Student: A proline in one of the target's loops lies against a cluster of binder side chains. The target is UPF0235 protein AMJ72_04490 from Pseudomonadota, or possibly one domain of it, and the binder is a nanobody.

Target sequence: MPAWCRRDGPDLVLIVHLQPRASHDELAGIAGEALKIRIAAPPVDGKANDRLIIFLARVFDVPRSMVRLEHGASGRHKRVRVRSPRRLPPGFDWP

Starting binder: EVQLVESGGGVVQPGGSLRLSCAASGFTFSDYITYWYRQAAGIERELIAYIMPGDIIFYVDSVKGRFTISRDNSENTMYLQMNSLRAEDTGLYYCARSTYESTSGGLATAVIDHWGQGTLVTVSS

Structure prediction before any mutation:
Amino acid sequence: MPAWCRRDGPDLVLIVHLQPRASHDELAGIAGEALKIRIAAPPVDGKANDRLIIFLARVFDVPRSMVRLEHGASGRHKRVRVRSPRRLPPGFDWP
Amino acid sequence: EVQLVESGGGVVQPGGSLRLSCAASGFTFSDYITYWYRQAAGIERELIAYIMPGDIIFYVDSVKGRFTISRDNSENTMYLQMNSLRAEDTGLYYCARSTYESTSGGLATAVIDHWGQGTLVTVSS
């Protein structure tokens, strides 16, 4: 089981290292125990968190309501649940 | 018929730049995952980068900060801008496309179903 992702029944639980203020949204690979994600949003008042939710919903092809930030609202390391993902992006060892 | 045709390869000195193109016919890029792969002599093709529907981009570590993938949907063409080229970047560069195929349980997995012919990049010392 990779440190950055586990299954919980039909769900994926991700450990995300969020990099705000990017030029675009991007899956940026694995850094230690986290999936790095770059987000084109400032790190203020939940804007980066909101855009992260939208981005992950697109990545896994689920409605926004299926993606929930569980922990890490104020930090760059976040625990994010994706309920019943419908697809997996290539290039990662998904559990 | 689905076709992918690469161009823009050539000989370049270390530190130089090249821009590869992948012209597509028979499908709309924005609906698919499309990829750049490369193959050096004697090894298997390796993933370089891809772009998914919704402009979701991925790069492997060895090319981050040096290569930029993009798509121009009006031209139905994908690009790979390669900067700061190194000898280890030498190889045959392919574009590819995948669809998602559903499995039992509803999860779709990406399956590459078309490859281009490749364009050669030589970084000479």

Tutor: That is target P90, met by binder I33, Y35 and Y50. Numbering is sequential along each chain, with no antibody scheme. Every structure and binding outcome here is computed rather than measured.

Student: In the first round, binder M52 in CDR2 rests on target R87 and P89, while G106 in CDR3 grazes target R86. Is predicted binding impaired by M52->L with G106->I?

Tutor: Yes, impaired, so the start remains the working design. L52 keeps the same partners and I106 finds no steady one. Binder A108 loses its backbone hydrogen bond to target R86, which may contribute.

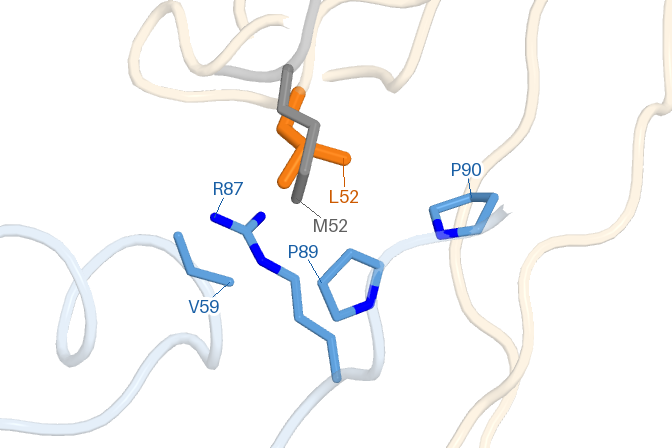
Binder M52->L near target R87 and P89, with the old side chain gray, the new one orange and target residues blue. Dashes in these pictures mark polar contacts in a single prediction; the text goes by what most predictions agree on, which may be fewer bonds.

Student: Binder I57 pairs its backbone with target L27, and binder L107 lies against target R86, R87 and L88. Suppose I57->L and L107->F are introduced. What happens?

Tutor: Predicted binding improves greatly, and both edits enter the working design. L57 adds contact with target H24 and a backbone hydrogen bond to D25. F107 reaches target R7, L12, P85 and L88, and binder A108 gains a backbone bond to L88. Extra backbone pairing and nonpolar burial probably help, though neither edit is isolated.

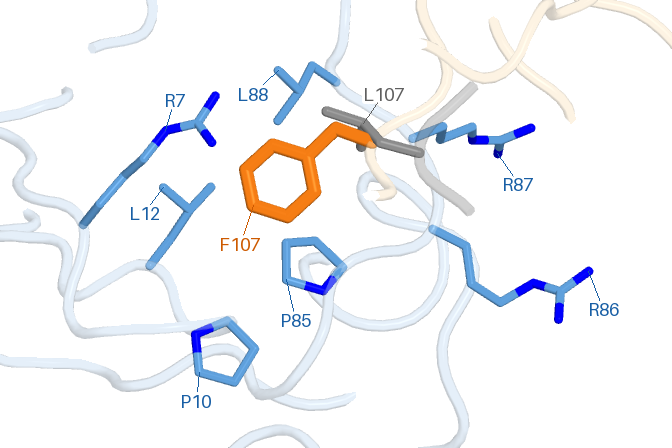
Binder L107->F among target R7, L12, P85 and L88.

Student: Would I regret ordering S98->A with F107->I? Binder S98 has no steady partner, while F107 covers that patch around target L12.

Tutor: Probably; predicted binding gets much worse. A98 makes no lasting contact, I107 touches only target R87 and L88, and binder L57 loses its bond to target D25. Leaving the ring's patch without enough compensation may be the cost.

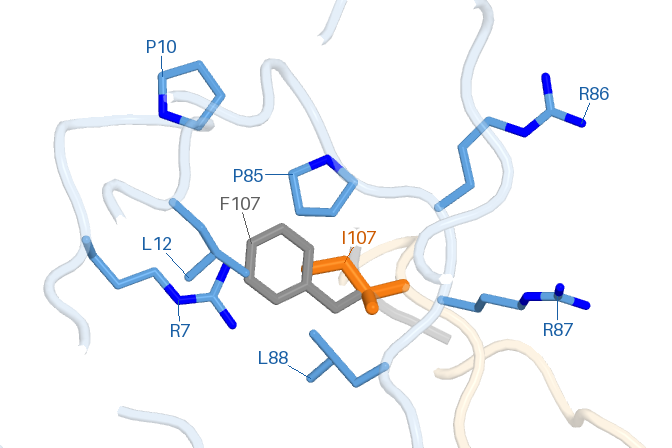
Binder F107->I beside target R7, L12, R87 and L88.

Student: Binder Y100 leans on target R87, and binder T109 has no stable contact. Do Y100->W and T109->R impair binding?

Tutor: No, it's predicted to be roughly preserved, and the working design stays as it is. W100 still meets target R87 and R109 finds no partner. Either aromatic ring plausibly offers the arginine a flat face.

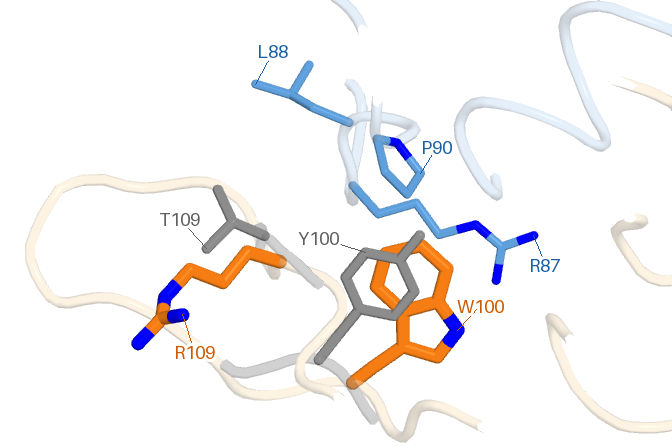
Binder Y100->W and T109->R, with target R87, L88 and P90.

Student: Binder I56 nestles against F55, R58 and V59 on the target's helix, and binder F107 against target R7, L12, P85 and L88. Suppose we introduce I56->H and F107->I?

Tutor: Binding is expected to weaken sharply. The binder has no reliable placement, so new contacts can't be read. A polar histidine may suit that largely nonpolar helix face poorly.

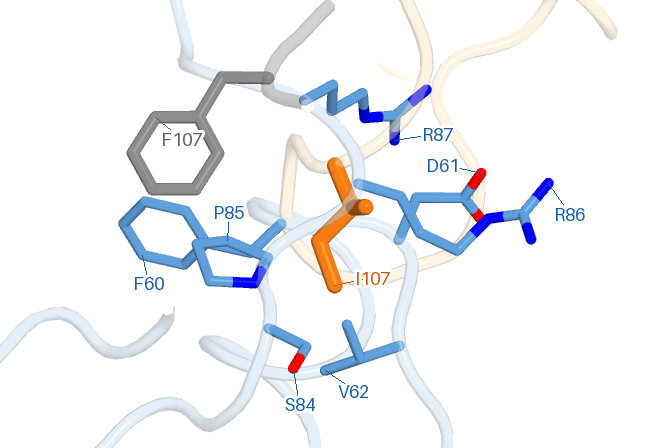
Binder F107->I, overlaid on the working design's pose, near target P85, R86 and R87.

Student: Are I33->T and Y100->Q edits I'd regret? Binder I33, in CDR1, now lacks steady contact, and Y100 touches target R87.

Tutor: Probably; modelled binding is far worse, with no dependable pose. Losing the ring beside target R87 could matter, as could a more polar CDR1, but the two can't be separated.

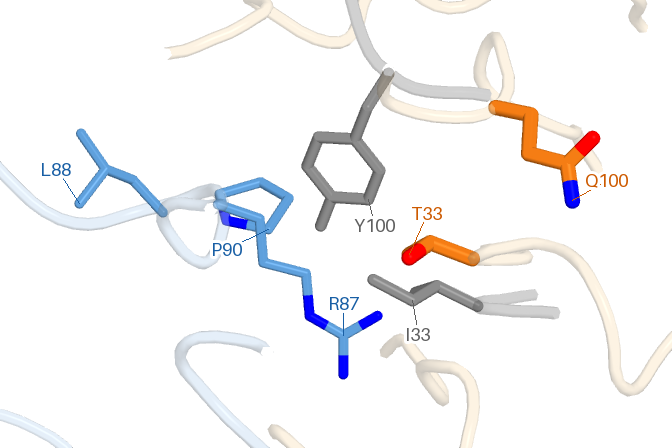
Binder Y100->Q and I33->T, with target R87, L88 and P90.

Student: Binder L57 touches target H24 and pairs with D25 and L27; binder F107 covers the target's L12 patch. Is binding impaired by L57->N with F107->M?

Tutor: Yes, severely, in the prediction. N57 only brushes target L27, without the backbone bonds, and M107 keeps target R7, P85 and L88 but misses L12. A nonpolar side chain at 57 may help hold the backbone where it can pair.

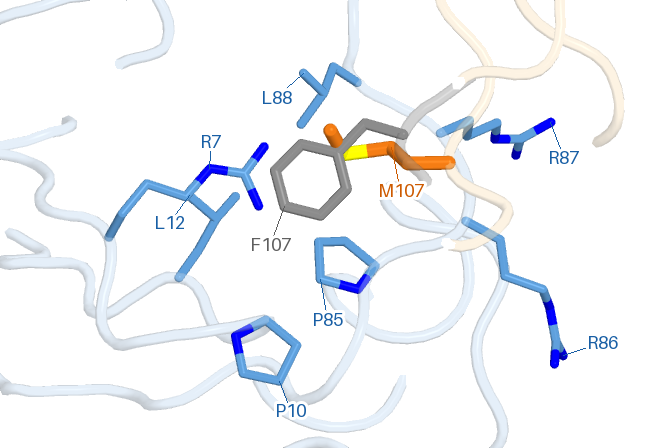
Binder F107->M among target R7, L12, P85 and L88.

Student: Binder G106 skims target P85, next to where binder F107 meets target L12 and its neighbours. What would G106->A and F107->Y do?

Tutor: Computed binding falls a long way. A106 grazes target R7 and P85, while Y107 keeps the ring's partners except L12. Backbone bonds to target D25 and L88 disappear. The added methyl or hydroxyl may nudge the binder out of register.

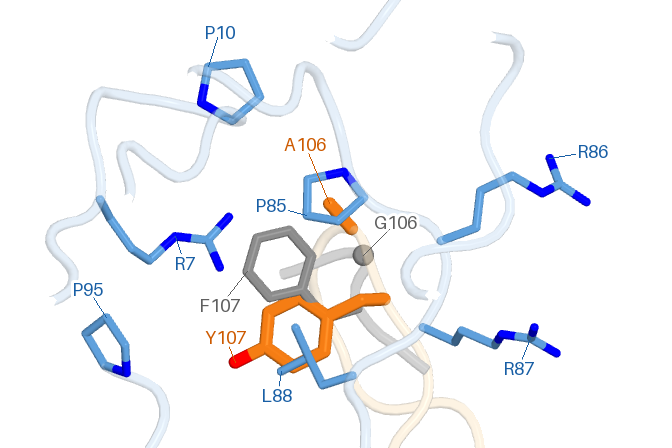
Binder F107->Y and G106->A near target R7, P85 and L88.

Student: Binder D55 lightly meets target D25, and binder I56 sits on the target's helix. Would I regret D55->S with I56->K?

Tutor: Probably; predicted binding is much poorer, and no convincing pose emerges. Burying lysine's charge against target F55 and V59 would be costly, which is one possible explanation.

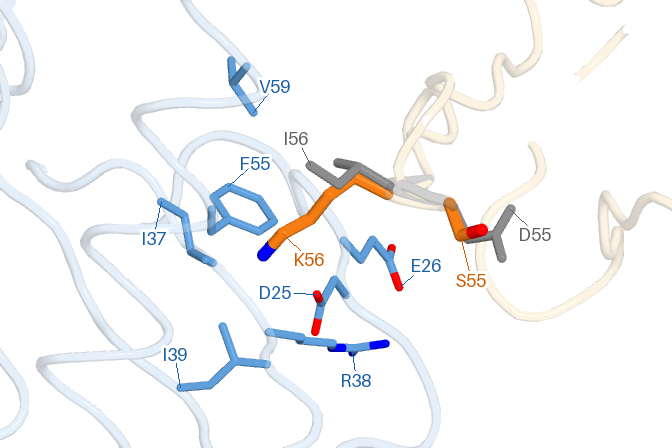
Binder I56->K and D55->S, overlaid on the working design's pose, near target D25, F55 and V59.

Student: Binder A108 touches target R87 and pairs its backbone with R86 and L88; binder F107 lies on the target's L12 patch. Do F107->I and A108->D impair binding?

Tutor: Yes, it's predicted to be weaker. I107 meets target R87 and L88, while D108 keeps only the R86 backbone bond. Despite the nearby arginines, no salt bridge appears, so aspartate may disturb a close fit for little return.

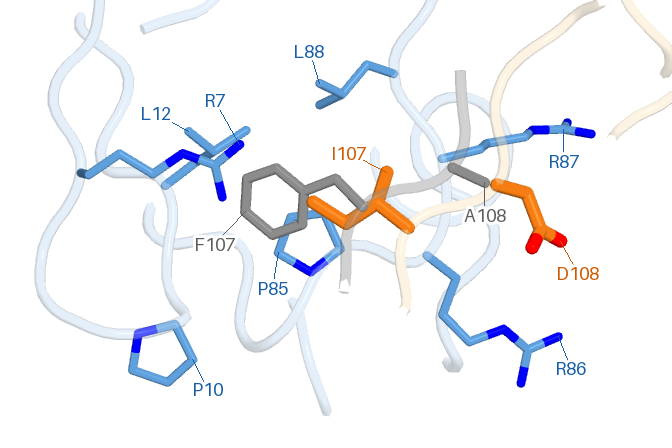
Binder F107->I and A108->D beside target R86, R87 and L88.

Student: Binder Y50 presses on target P90 and hydrogen-bonds to its backbone, while binder I56 contacts the target's helix. Suppose Y50->M and I56->Y go in?

Tutor: Expected binding drops steeply, and the pose is uncertain. Methionine lacks the hydroxyl to donate that bond, and tyrosine may be too bulky at 56; either could be responsible.

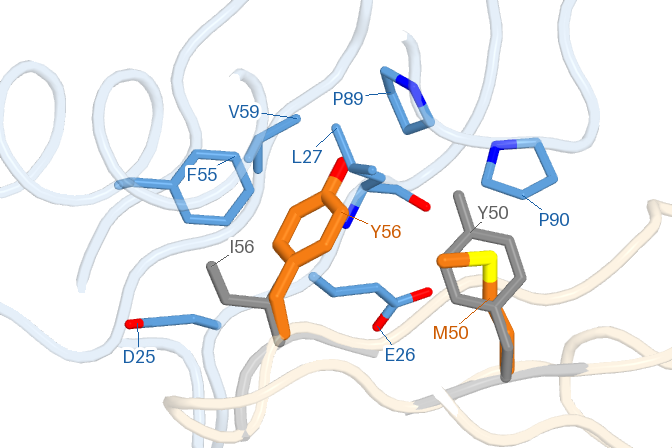
Binder I56->Y and Y50->M, overlaid on the working design's pose, near target F55, V59 and P90.

Student: Binder M52 now touches target V59, and binder F58 covers target L27, G91 and F92. Is M52->F with F58->V an order I'd regret?

Tutor: Probably; binding is predicted to be far worse. F52 adds target R87, P89 and P90, while V58 loses G91. Binder Y59 gains backbone bonds, but hydrogen bonds to target D25 and A28 go, as does binder Y35's contact with P90. The interface seems to shift, with the gains failing to repay the losses.

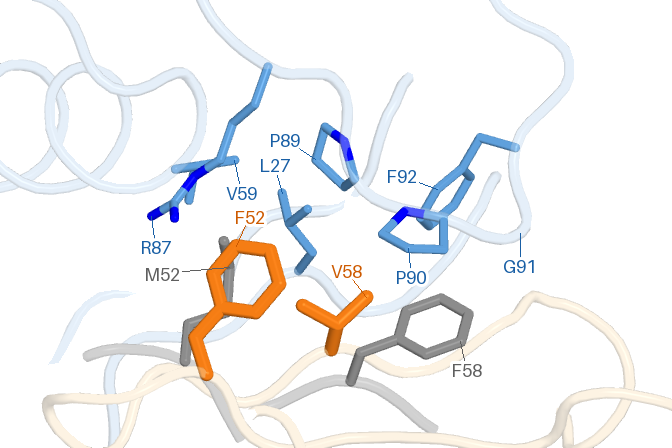
Binder M52->F and F58->V, with target L27, V59, P90 and F92.

Student: Binder Y59 lies along target E26, and binder F107 spans target R7, L12, P85 and L88. Is binding hurt by Y59->L with F107->Y?

Tutor: Yes, badly, according to the model. L59 only skims target E26 and L27. Y107 hydrogen-bonds to target R7 and adds R86, but again misses L12. The new bond apparently can't offset the lost packing.

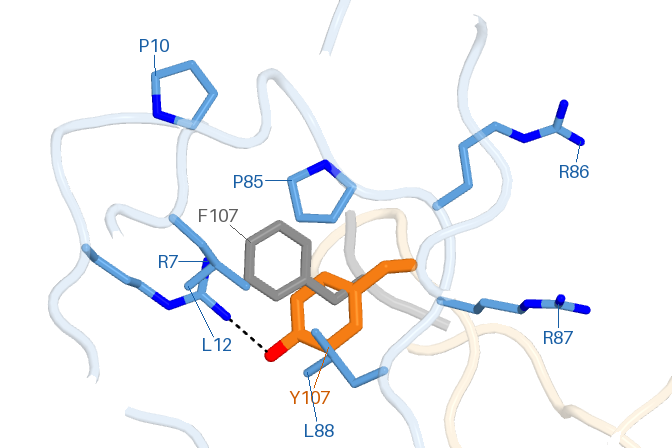
Binder F107->Y among target R7, L12, P85 and R86.

Student: Binder G54 just reaches target R58, and binder A110 just reaches target P90. What happens with G54->T and A110->K?

Tutor: Predicted binding weakens greatly, leaving no trustworthy pose to explain why. These small residues may occupy places with little spare room, or glycine may permit a turn that threonine resists.

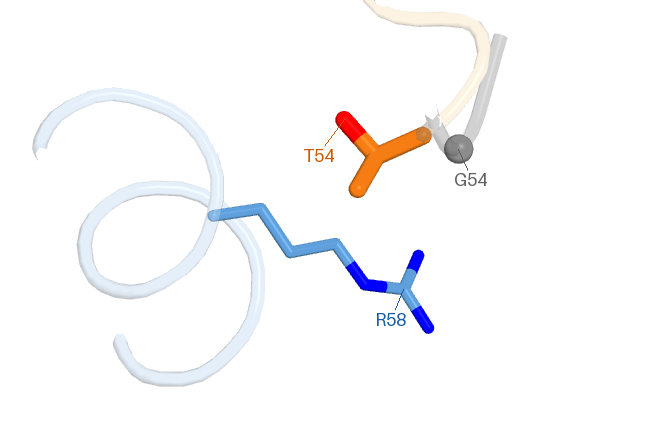
Binder G54->T, overlaid on the working design's pose, beside target R58.

Student: Would I regret Y50->M with I56->M? Binder Y50 holds target P90, and binder I56 meets target F55, R58 and V59.

Tutor: Probably; computed binding is much worse and the placement unresolved. Keeping 56 nonpolar isn't enough in this pair. Isoleucine's branched shape may matter, or losing Y50 may account for it all.

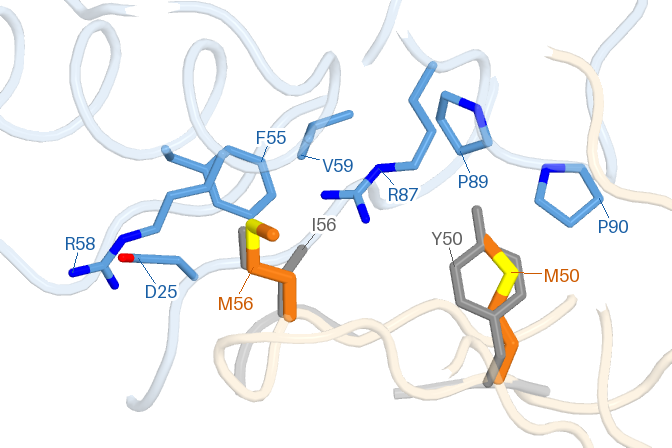
Binder I56->M and Y50->M, with target F55, V59 and P90.

Student: Suppose I56->T and Y59->R are introduced, where binder I56 touches the target's helix and Y59 touches target E26?

Tutor: Modelled binding declines sharply. T56 contacts target L27 and F55 but gives up R58 and V59. R59 forms a salt bridge with target E26, yet sits near the target's positive R38. Reduced helix coverage and repulsion may outweigh the bridge.

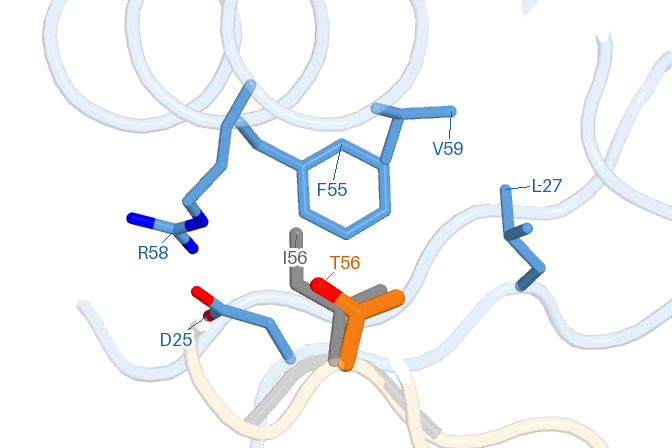
Binder I56->T among target L27, F55, R58 and V59.

Student: Binder Y100 rests on target R87, and binder F107 on target R7, L12, P85 and L88. Is binding impaired by Y100->W with F107->I?

Tutor: Not at all; it's predicted to be enhanced, and both edits join the working design. W100 and I107 each contact target R87 and L88, and binder A110 settles onto target P90. Neither edit brings a gain in its earlier pairings, so they may complement each other around this loop, although those other partners cloud the comparison.

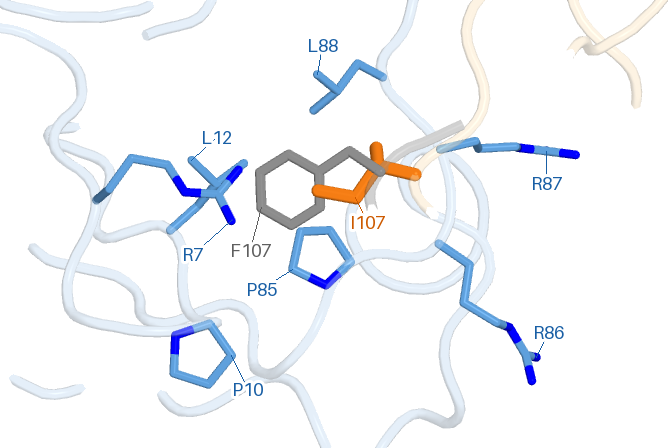
Binder F107->I beside target R7, L12, R87 and L88.

Student: Binder I56 now meets target L27 as well as the helix. Binder L57 touches target H24 and E26 and pairs with D25 and L27. What would I56->D and L57->T do?

Tutor: Binding is predicted to weaken greatly, with no settled pose, so neither is kept. Aspartate would probably bury a charge on a nonpolar surface, and threonine may support the backbone pairing less well.

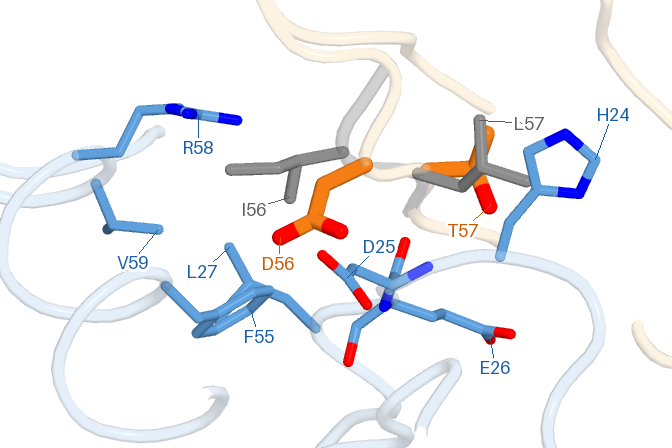
Binder I56->D and L57->T, overlaid on the working design's pose, near target H24, L27, F55 and V59.

Student: Which design comes out best overall?

Tutor: The one carrying I57->L, Y100->W and L107->I, the last reached by way of phenylalanine. Its predicted binding is far better than the start's, and its interface is modelled with confidence.

Final binder: EVQLVESGGGVVQPGGSLRLSCAASGFTFSDYITYWYRQAAGIERELIAYIMPGDILFYVDSVKGRFTISRDNSENTMYLQMNSLRAEDTGLYYCARSTWESTSGGIATAVIDHWGQGTLVTVSS

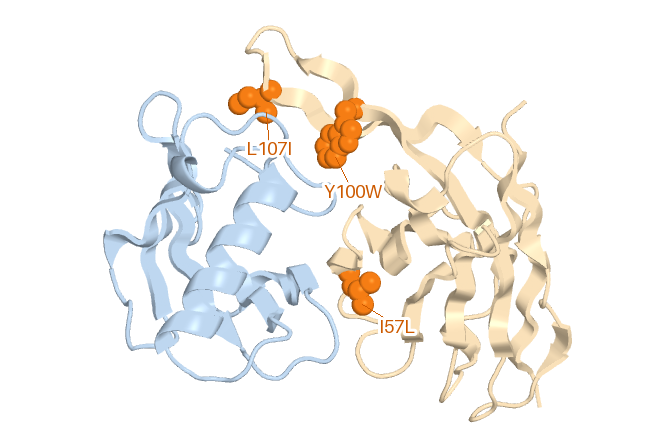
The whole final complex, target pale blue and binder pale orange, with side chains that differ from the start as orange spheres.

Student: So what does this target want from a binder?

Tutor: The predictions favor nonpolar packing held in register by backbone hydrogen bonds. In CDR2, that means isoleucine at 56 against target L27, F55, R58 and V59, and leucine at 57 pairing with target D25 and L27. Aromatic binder F58 and Y59 cover target F92 and E26 respectively, while binder I33, Y35 and Y50 surround target P90.

In CDR3, they favor W100 together with I107 over target R87 and L88, and a small A108 pairing with that loop's backbone. With tyrosine at 100, phenylalanine fares best at 107.

They disfavor variants with polar, charged or bulky residues at binder 56, polar ones at 57, lost rings at 50, 58, 59 or 100, or larger residues at 54, 106, 108 and 110. Because the edits come in pairs, each of those single-position preferences is an inference.